# A Nanobody Interface on the Acidic Face of a Carrier Domain

## The chemical problem of the site

The target was a carrier domain-containing protein from Ideonella sakaiensis; the sequence used may be one domain of it. Carrier domains shuttle covalently attached intermediates between the active sites of larger enzyme systems.

The surface studied here combined two kinds of chemistry. Acidic residues dominated it: E13, E14, D15, D35, D38, E41, E47, D48 and D56, written in the numbering of this chain:

Target sequence: METARAWLDRVAEEDFGAGLAGLPEDAKLRDHGLDSLDVLELTMAVEDAFGCEIDDAEVGDIDNVTVGRMLDLLERHAGLRRA

Set among those charges were the nonpolar side chains of F16, L37, L40, M44, I54 and I62. A binder therefore had to answer dense negative charge while also covering greasy patches between the acids.

The binder was a nanobody, numbered sequentially along the chain shown:

Starting nanobody: QVQLVESGGGLVQPGGSLRLSCAASGFTIRDVNMYWVRQAPGKGPEWLSHMTAETGRIKYTDSVKGRFTISRDNAKNTLYLQMNSLKPDDTAVYYCVAHTPGPGRPTYWGQGTQVTVSS

The predicted pose of the binder on its target:
């Protein structure tokens, strides 16, 4: 099973064309090629891949979602090791 | 060519209802993710609800949950938003949006329809 970091980096690149590898956890996704729709669709990809539901409150303000927030969601809902 | 045309907006009193329609042409709405988004003056877009391609999984943002209902009619190639218990804070231009994830895949927006909730 991939780590949460590896899963996120792969999916962002393959499905969204966004390079997140090596970024710090406080990096905002919108600053690195993922607009608000992309971030929404990234959370949908987590739900589809792991058969879960992610509440809007867990995501927070979609314009300010960070790498770290996505890793939190993946740990919580997919049970992946963070790194 | 791809088109999304919203209709059904208007002026309504608080507590009222409206049904928005989004007629799609140039693609089959079942094949893409469909979204309702609104934009109030001076604010960024607020993503209200979506329906996923194929399976039609539905989600709502908390501000509209229980009041708004997204649906699609695949035979008419049309997406709907039923809006009940409208509040002044719902005043905005409402857009339907179509997108399939992937590098370089375009996002299609309708022209928008104005909803004004005021006494």
């Amino acid at each position: 099973m991939e780590t949460a970091r590896a899963w996120l980096d792969r999916v962002a690149e393959e499905d969204f064309g966004a390079g997140l590898a090596g970024l710090p956890e406080d990096a905002k996704l919108r600053d690195h090629g993922l607009d608000s729709l992309d971030v929404l669709e990234l959370t949908m990809a987590v739900e589809d891949a792991f058969g879960c539901e992610i509440d809007d409150a867990e995501v927070g303000d979609i314009d300010n979602v960070t790498v770290g927030r996505m890793l939190d969601l993946l740990e919580r809902h997919a049970g992946l090791r963070r790194a | 060519q791809v088109q999304l045309v919203e209709s059904g907006g208007g002026l309504v009193q608080p507590g009222g209802s409206l049904r928005l329609s989004c007629a799609a042409s140039g693609f089959t709405i079942r094949d893409v993710n469909m979204y309702w988004v609104r934009q109030a003056p001076g604010k960024g877009p607020e993503w209200l609800s979506h329906m996923t391609a194929e399976t039609g999984r539905i989600k709502y943002t908390d501000s509209v949950k229980g009041r708004f209902t997204i649906s699609r009619d695949n035979a008419k190639n049309t997406l709907y938003l039923q809006m009940n218990s409208l509040k002044p804070d719902d005043t905005a231009v409402y857009y339907c949006v179509a997108h399939t994830p992937g590098p370089g895949r375009p996002t299609y927006w309708g022209q928008g329809t104005q909803v004004t909730v005021s006494s």

In its modelled complex, CDR1 residues N33 and Y35 faced target E41, with Y35 also lying against L37 and L40. In CDR2, H50 met M44, while R57 and K59 paired with E47, and R57 also with D48. CDR3 ran past L37 and E41 towards D15 and G17. Structures and outcomes alike were computed by a prediction model, not measured, and real binding may differ.

## CDR1 and the CDR3 tip

The first mutant was Y35F/P103R. In the parent sequence, binder Y35 packed against target L37, L40 and E41 and hydrogen-bonded to E41, while P103 rested on G17. Y35F/P103R in the binder was predicted to strengthen binding to the target, and both replacements were carried forward. F35 kept the old packing and added M44, R103 formed a salt bridge with E13, and N33 also reached M44. The new pairing of opposite charges at E13 probably helped, though the two replacements were not separated.

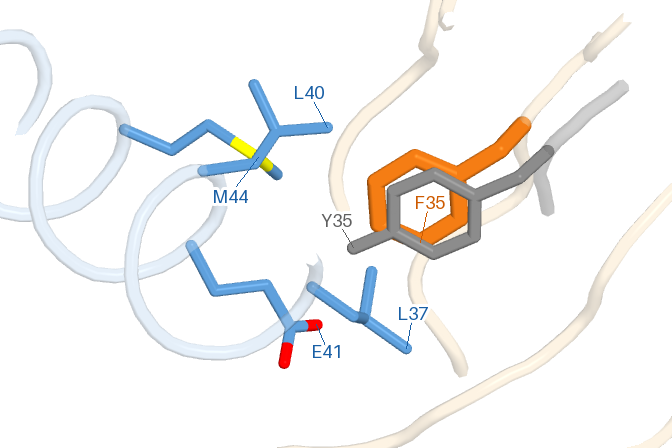
Close-up of Y35F in the binder, with the old side chain gray, the new one orange and target residues L37, L40, E41 and M44 blue. The close-ups each come from a single predicted structure, whose polar contacts are dashed; a bond that most other predictions lack is treated as absent in the text.

The next mutant, N33Q/P101A/R103I, altered three binder residues with separate contacts. N33 hydrogen-bonded to E41 and packed on M44, P101 lay against F16 and E41, and R103 held its salt bridge with E13. The predicted binding call was much weakened relative to the running best, so the parent sequence stood. The model settled on no reliable pose, leaving the new contacts unreadable. Isoleucine cannot pair with E13 as arginine did, which may have contributed, but the share of each replacement is unknown.

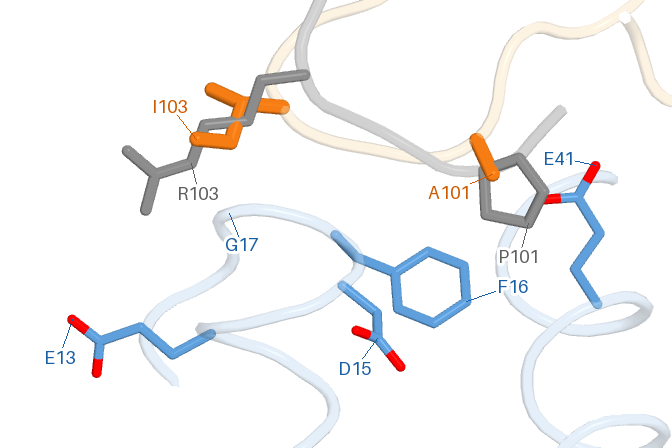
Close-up of R103I and P101A in the binder, with target residues E13, D15, F16, G17 and E41.

F35Y/T52S/R103P followed. F35 packed on L37, L40, E41 and M44, T52 only brushed M44, and R103 bridged to E13. For this variant, the predicted binding affinity declined, and none of the replacements was kept. Y35 retained all the packing and gained a hydrogen bond to E41; S52 grazed M44 and D48; P103 made only marginal contact with E14, D15 and G17. Loss of the charge pair with E13 is a likely contributor, since the hydrogen bond gained by Y35 did not offset the decline.

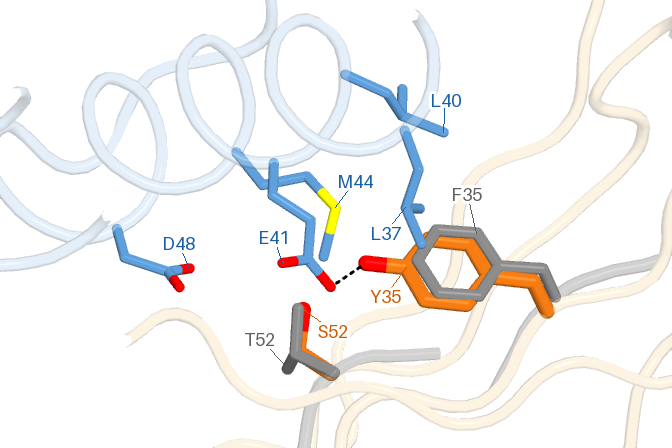
Close-up of F35Y and T52S in the binder, with target residues L37, L40, E41, M44 and D48.

## The centre of the paratope

N33H/R57F/H99N changed one residue in each CDR. N33 contacted E41 and M44, R57 made salt bridges with E47 and D48, and H99 packed on L37 and E41 while hydrogen-bonding to E41. The binder bearing these replacements was predicted to engage the target far less tightly than the running best did, and the parent sequence was retained. No dependable pose emerged. Phenylalanine cannot supply the charge that R57 offered to E47 and D48, a plausible but unisolated cause.

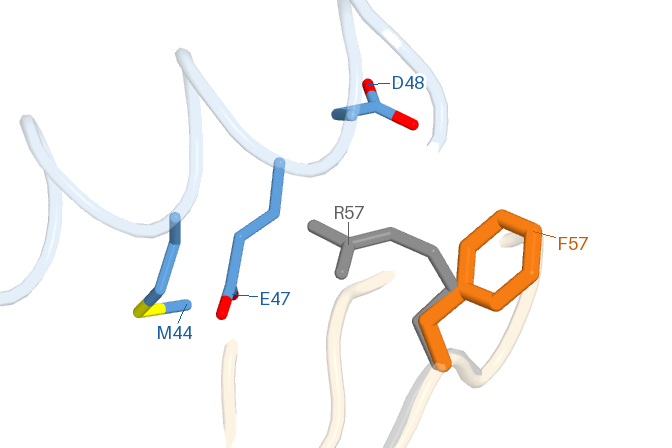
Close-up of R57F, with the variant laid onto the earlier design's pose and target residues M44, E47 and D48 shown.

In H50L/R57K/H99W, H50 had packed on M44, R57 had bridged E47 and D48, and H99 had touched L37 and E41, with a hydrogen bond to the latter. Given these replacements, the model expected strongly diminished binding, and the parent sequence again remained. The complex was not placed with confidence. Because R57K preserved positive charge, loss of charge there cannot be the explanation; the contacts do not show which replacement was responsible.

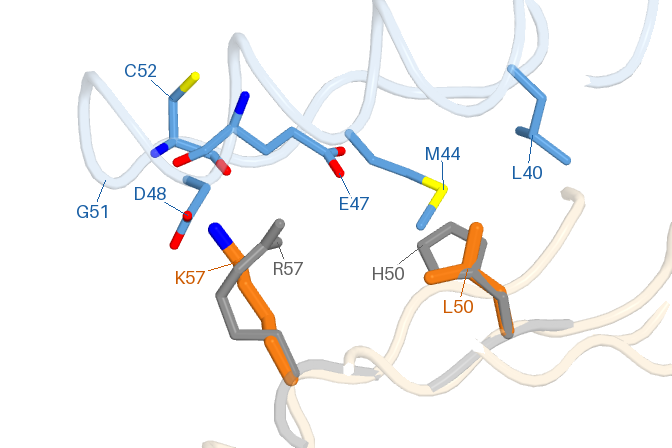
Close-up of R57K and H50L, with the variant laid onto the earlier design's pose and target residues L40, M44, E47, D48, G51 and C52 shown.

## The CDR3 flank and the CDR2 face

P101L/T107K addressed two CDR3 positions: P101 packed on F16 and E41, and T107 on L37. On the binder, P101L/T107K left predicted binding flat against the running best, and neither replacement was adopted. L101 extended its packing to D15, while K107 kept L37 and formed salt bridges with D35 and D38. V37 also gained L37. Against this, N33 and F35 lost M44, and T61 lost its hydrogen bond to D56. The new charge pairs may simply have been balanced by these losses.

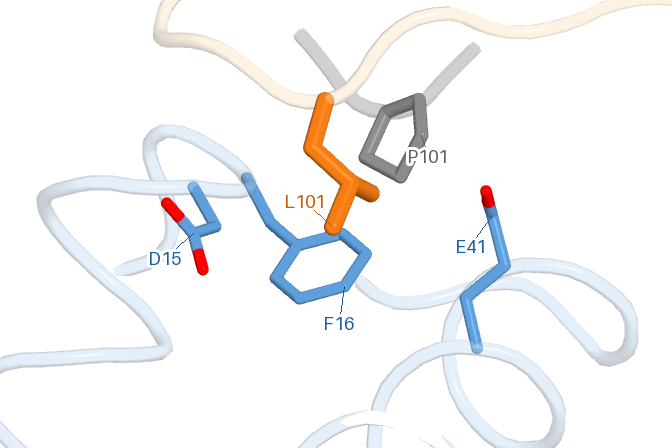
Close-up of P101L in the binder, with target residues D15, F16 and E41.

H50I/R57D/G102D came next. H50 packed on M44, R57 formed salt bridges with E47 and D48, and the backbone of G102 hydrogen-bonded to the backbone of D15. In the binder, this combination was predicted to leave binding to the target as it was, and the parent sequence did not change. I50 covered L40 as well as M44, D57 sat near the like-charged D48, and D102 merely skimmed D15. N33 exchanged M44 for E41, F35 lost M44, and W47 lost L37, while T52 reached M44 and K59 reached L40. The added nonpolar contact of I50 may have offset the charge clash at D57.

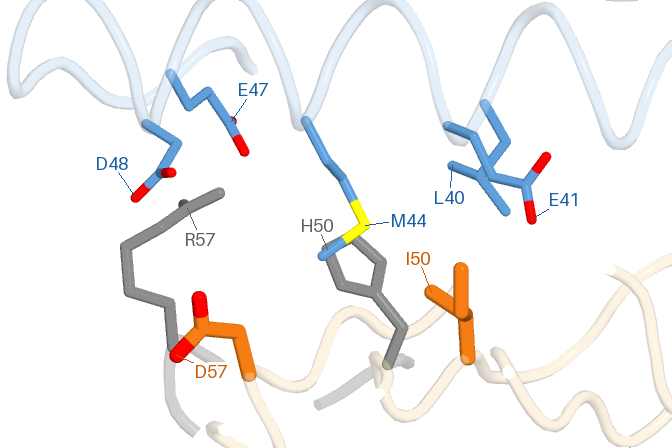
Close-up of H50I and R57D in the binder, with target residues L40, E41, M44, E47 and D48.

## CDR1 beside the contact surface

V32T was a single replacement in CDR1, at a binder residue with no steady target contact. The computed binding call was improved relative to the running best, and T32 entered the parent sequence. T32 made no steady contact either. Elsewhere, P101 lost F16 and E41, and G102 lost its backbone hydrogen bond with D15. The contacts therefore do not explain the gain, although V32T alone was responsible for it in the model.

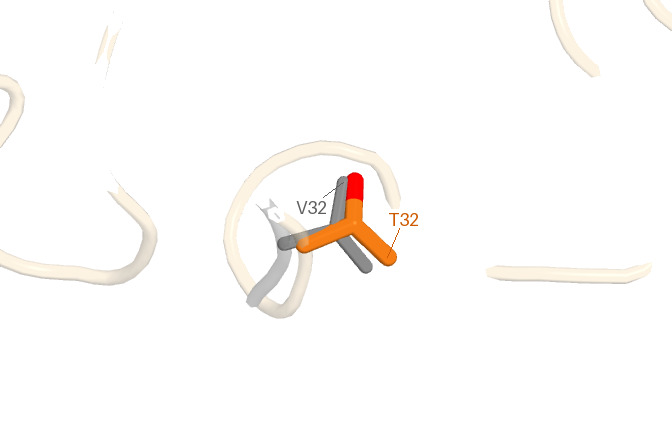
Close-up of V32T in the binder, where no target residue is close enough to be drawn.

F35Y/R103P was then placed on that sequence. F35 packed on L37, L40, E41 and M44; R103 made a salt bridge with E13, a backbone-to-backbone hydrogen bond with D15 and packing contact with G17. For the F35Y/R103P variant, predicted affinity declined, and F35 and R103 were retained. Y35 lost M44 but hydrogen-bonded to E41, while P103 had only slight contact with E14, D15 and G17. The lost charge pair at E13 again offers a likely reason, though the two positions changed together.

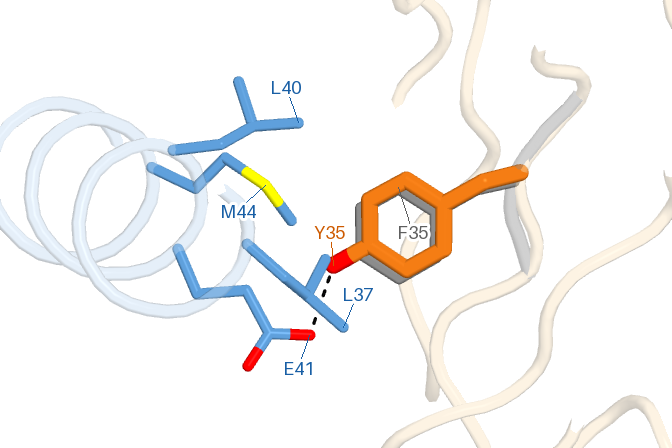
Close-up of F35Y in the binder, with target residues L37, L40, E41 and M44.

## The basic pair of CDR2

R57N/K59R/G102D altered both basic CDR2 residues and one CDR3 glycine. R57 packed on E47, bridged D48 and used its side chain to hydrogen-bond to the backbone of C52. K59 bridged E47 and hydrogen-bonded to the backbone of I54, while G102 scarcely met D15. The binder bearing these replacements was expected to engage the target much less tightly than the running best did; all three were dropped. Without a trustworthy pose, the contacts cannot identify the cause. K59R retained positive charge, so charge loss could not account for any effect at that position.

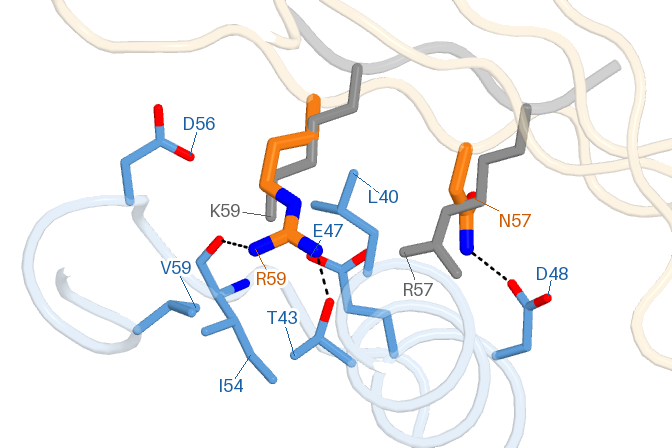
Close-up of K59R and R57N in the binder, with target residues L40, T43, E47, D48, I54, D56 and V59.

## Positions 29, 52 and 99

I29L/T52D/H99K spanned all three CDRs. I29 had no steady target contact, T52 only brushed M44, and H99 packed on and hydrogen-bonded to E41. Given these replacements, the model expected improved binding, and all three joined the parent sequence. The pose shifted. K99 formed salt bridges with D35 and D38 and packed on L37 and D38, whereas D52 lay near the like-charged E41 and L29 still made no steady contact. W47 exchanged L37 for I62, H50 gained L40, and R57 gained M44, while N33 and F35 lost M44. The positive charge of K99 between two aspartates is the likeliest source of the gain, but it was not isolated.

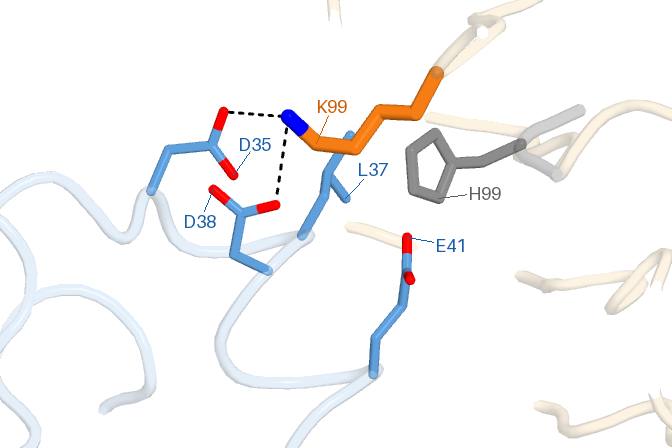
Close-up of H99K in the binder, with target residues D35, L37, D38 and E41.

## Loop positions around the interface

E54G/P101R involved two binder residues, in CDR2 and CDR3, without steady target contacts in the new parent sequence. E54G/P101R on the binder put predicted binding down against the running best, so E54 and P101 stayed. Neither G54 nor R101 gained a steady contact. The drop has no explanation in the contacts: R101 brought positive charge towards an acidic target but found no partner.

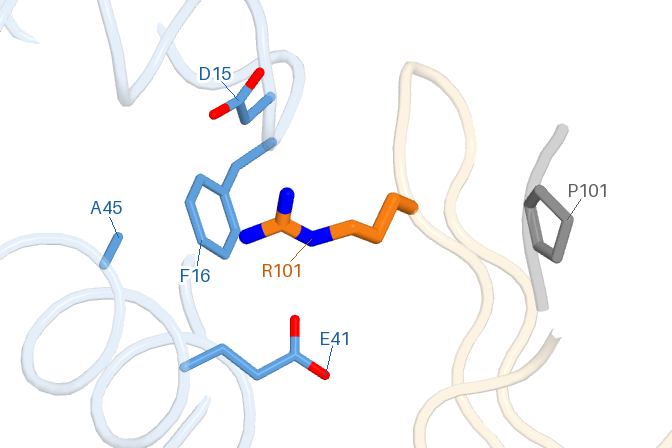
Close-up of P101R, with the old binder laid onto the new pose and target residues D15, F16, E41 and A45 shown.

T32V/F35Y/T55S combined two CDR1 replacements with one in CDR2. T32 lacked a steady contact, F35 packed on L37, L40 and E41, and T55 barely reached D48. In the binder, the combination was predicted to weaken binding to the target greatly, and the parent sequence was kept. The pose could not be assigned reliably, so no contact-based reason was available. The fall could not be divided among the three replacements.

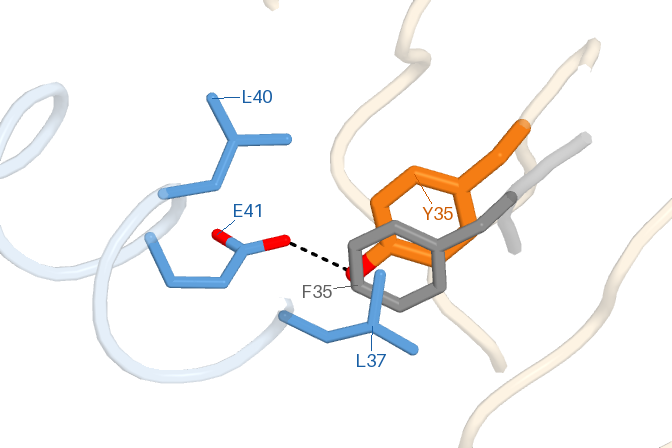
Close-up of F35Y in the binder, with target residues L37, L40 and E41.

F35Y/A53S/K99R changed F35, which packed on L37, L40 and E41; A53, which had no steady contact; and K99, which bridged D35 and D38 while packing on L37 and D38. The modelled binding call was severely weakened relative to the running best, and none of the changes was kept. Y35 gave up packing on E41 for a hydrogen bond to it. R99 preserved both salt bridges and the L37 contact but lost packing on D38. R103 gained G17, yet V97 lost L37 and R105 lost both F16 and its salt bridge with D38. Those losses around CDR3 may explain part of the fall.

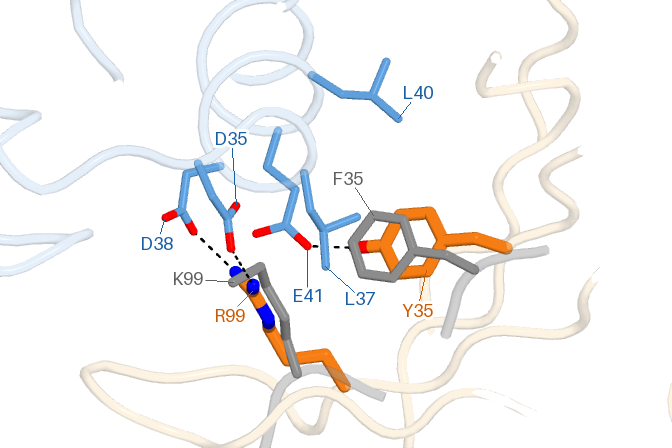
Close-up of K99R and F35Y in the binder, with target residues D35, L37, D38, L40 and E41.

E54G was next examined alone. E54, in CDR2, had no steady target contact. For this variant, predicted affinity held steady, and E54 remained in the parent sequence. G54 was equally free of steady contact, consistent with the flat result. This also made P101R the likelier source of the decline seen with E54G/P101R.

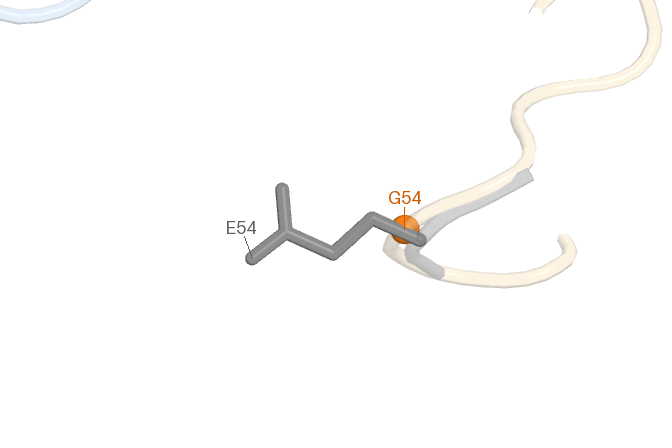
Close-up of E54G in the binder, where no target residue is close enough to be drawn.

R30S/M34S/E54G paired that CDR2 replacement with two in CDR1. None of the three original residues had a steady target contact. The binder bearing them was predicted to engage the target far less tightly than the running best did, and the parent sequence was unchanged. The new residues also lacked steady contacts; R103 regained a salt bridge with E13, while K99 lost packing on D38. These changes do not explain so large a fall. Since E54G alone was neutral, R30S, M34S or both were probably responsible.

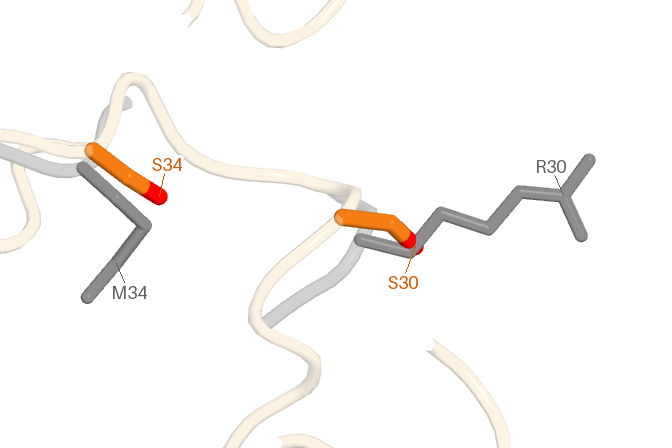
Close-up of R30S and M34S in the binder, where no target residue is close enough to be drawn.

## The F35 and K99 contacts

F35K/K99R altered two contact residues: F35 packed on L37, L40 and E41, and K99 bridged D35 and D38 while packing on L37 and D38. Given both replacements, the model expected heavily diminished binding, and F35 and K99 stayed. K35 kept the packing and added a salt bridge with E41. R99 bridged D38 and E41, packed on F16 and hydrogen-bonded to the backbone of D15, but lost D35 and L37. R103 gained E13 and G17, while H50 lost L40, V97 lost L37 and R105 lost F16. A charged lysine among the leucines was probably unfavorable despite its new partner.

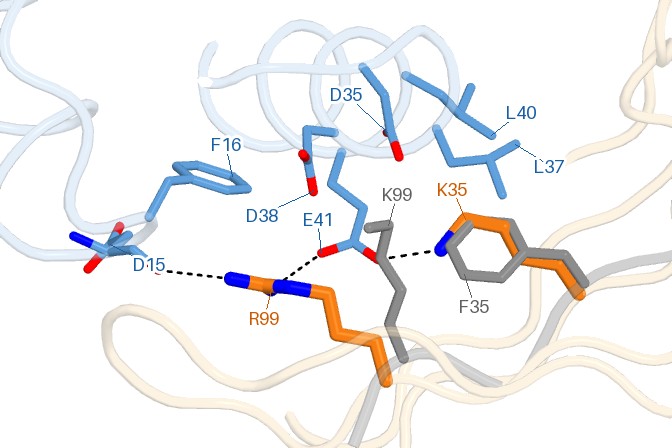
Close-up of K99R and F35K in the binder, with target residues D15, F16, D35, L37, D38, L40 and E41.

F35Y/D52T/K99H began from the same F35 and K99 contacts, with D52 lying near like-charged E41. This combination put predicted binding far down against the running best, and the parent sequence held. Y35 kept its packing and hydrogen-bonded to E41, T52 only touched the edge of M44, and H99 packed on and hydrogen-bonded to E41 while retaining L37. The pose shifted: W47 exchanged I62 for L37, H50 lost L40, and R57 lost M44, although R103 gained a salt bridge and a backbone-directed hydrogen bond with E13. Loss of K99's salt bridges to D35 and D38 probably contributed.

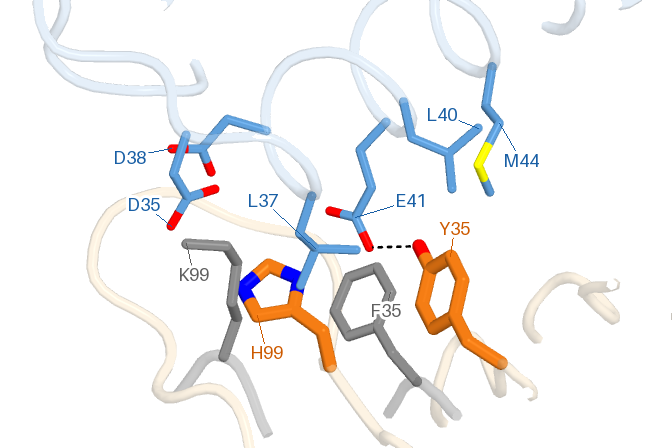
Close-up of F35Y and K99H in the binder, with target residues D35, L37, D38, L40, E41 and M44.

## The CDR2 floor and neighboring loops

H50F/T55G/P106S replaced H50, which packed on L40, E41 and M44; T55, which scarcely met D48; and P106, which had no steady target contact. In the binder, this combination was predicted to strengthen binding to the target, and all three replacements were adopted. F50 packed on E41 and M44 but lost L40, while G55 and S106 had no steady contacts. R103 gained packing on G17, a salt bridge with E13 and a hydrogen bond to its backbone; K99 lost packing on D38. The aromatic ring of F50 probably suited M44, though its effect was not separated from the others.

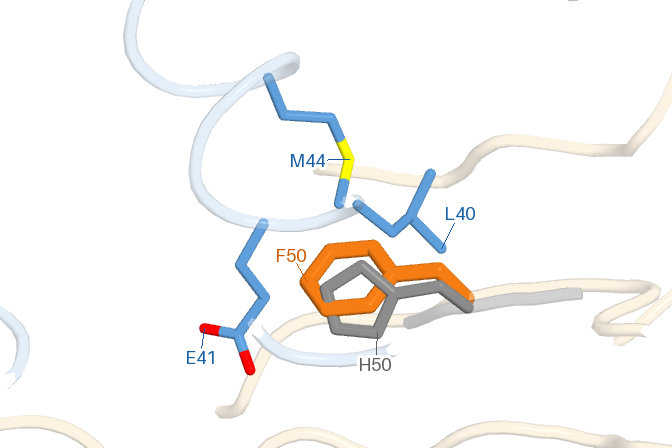
Close-up of H50F in the binder, with target residues L40, E41 and M44.

## The final interface

That last mutant was the overall best, with predicted binding far stronger than that of the starting nanobody and a confidently modelled interface.

Final nanobody: QVQLVESGGGLVQPGGSLRLSCAASGFTLRDTNMFWVRQAPGKGPEWLSFMDAEGGRIKYTDSVKGRFTISRDNAKNTLYLQMNSLKPDDTAVYYCVAKTPGRGRSTYWGQGTQVTVSS

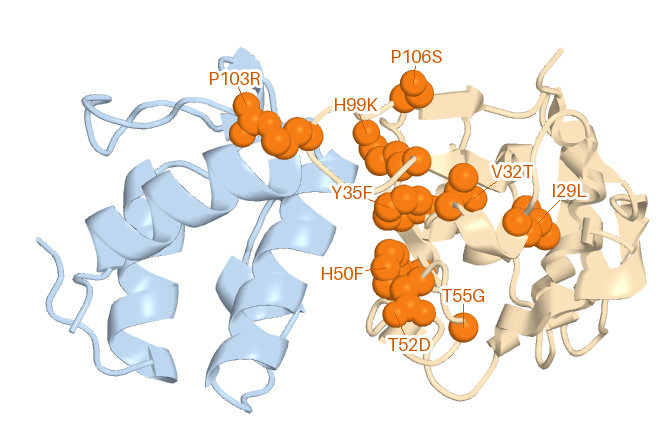
The whole final complex, with the target pale blue, the binder pale orange and the side chains that differ from the start shown as orange spheres.

## What this target wants from a binder

The predictions favored a binder that set positive charge against the acids and nonpolar surface against the residues between them. In the final model, K99 served D35 and D38, R103 served E13, R105 served D38 and E41, and R57 and K59 served E47. R57 also paired with D48. Lysine was the favored choice at position 99: arginine and histidine each appeared only in combinations that fell sharply, so positive charge alone did not guarantee a good fit. At 103, arginine was favored over proline or isoleucine, with the caution that other residues always changed too.

At position 35, the predictions favored phenylalanine against L37, L40 and E41. Tyrosine and lysine could add a polar or charged interaction with E41, yet every combination containing them after F35 was adopted fared worse. Phenylalanine was also favored at 50, near M44. Isoleucine there was tolerated in one combination, while leucine appeared in one that failed badly. V37, W47 and V97 supplied further nonpolar cover.

R57 and K59 are best kept. Most combinations altering R57 fell sharply, but R57D was tolerated alongside H50I and G102D, so the requirement is not absolute. N33, which hydrogen-bonded to E41, also merits caution, since both combinations that changed it collapsed.

Residues outside the contacts still mattered. V32T alone improved the prediction and E54G alone left it flat, whereas R30S and M34S together appeared costly. P101R looked unfavorable, and P101L brought no gain. The benefit of D52, close to E41 and of like charge, remains unexplained and unisolated. Above all, the predictions advise against trading a well-fitted side chain for an extra polar contact: several mutants gained hydrogen bonds or salt bridges and still lost ground.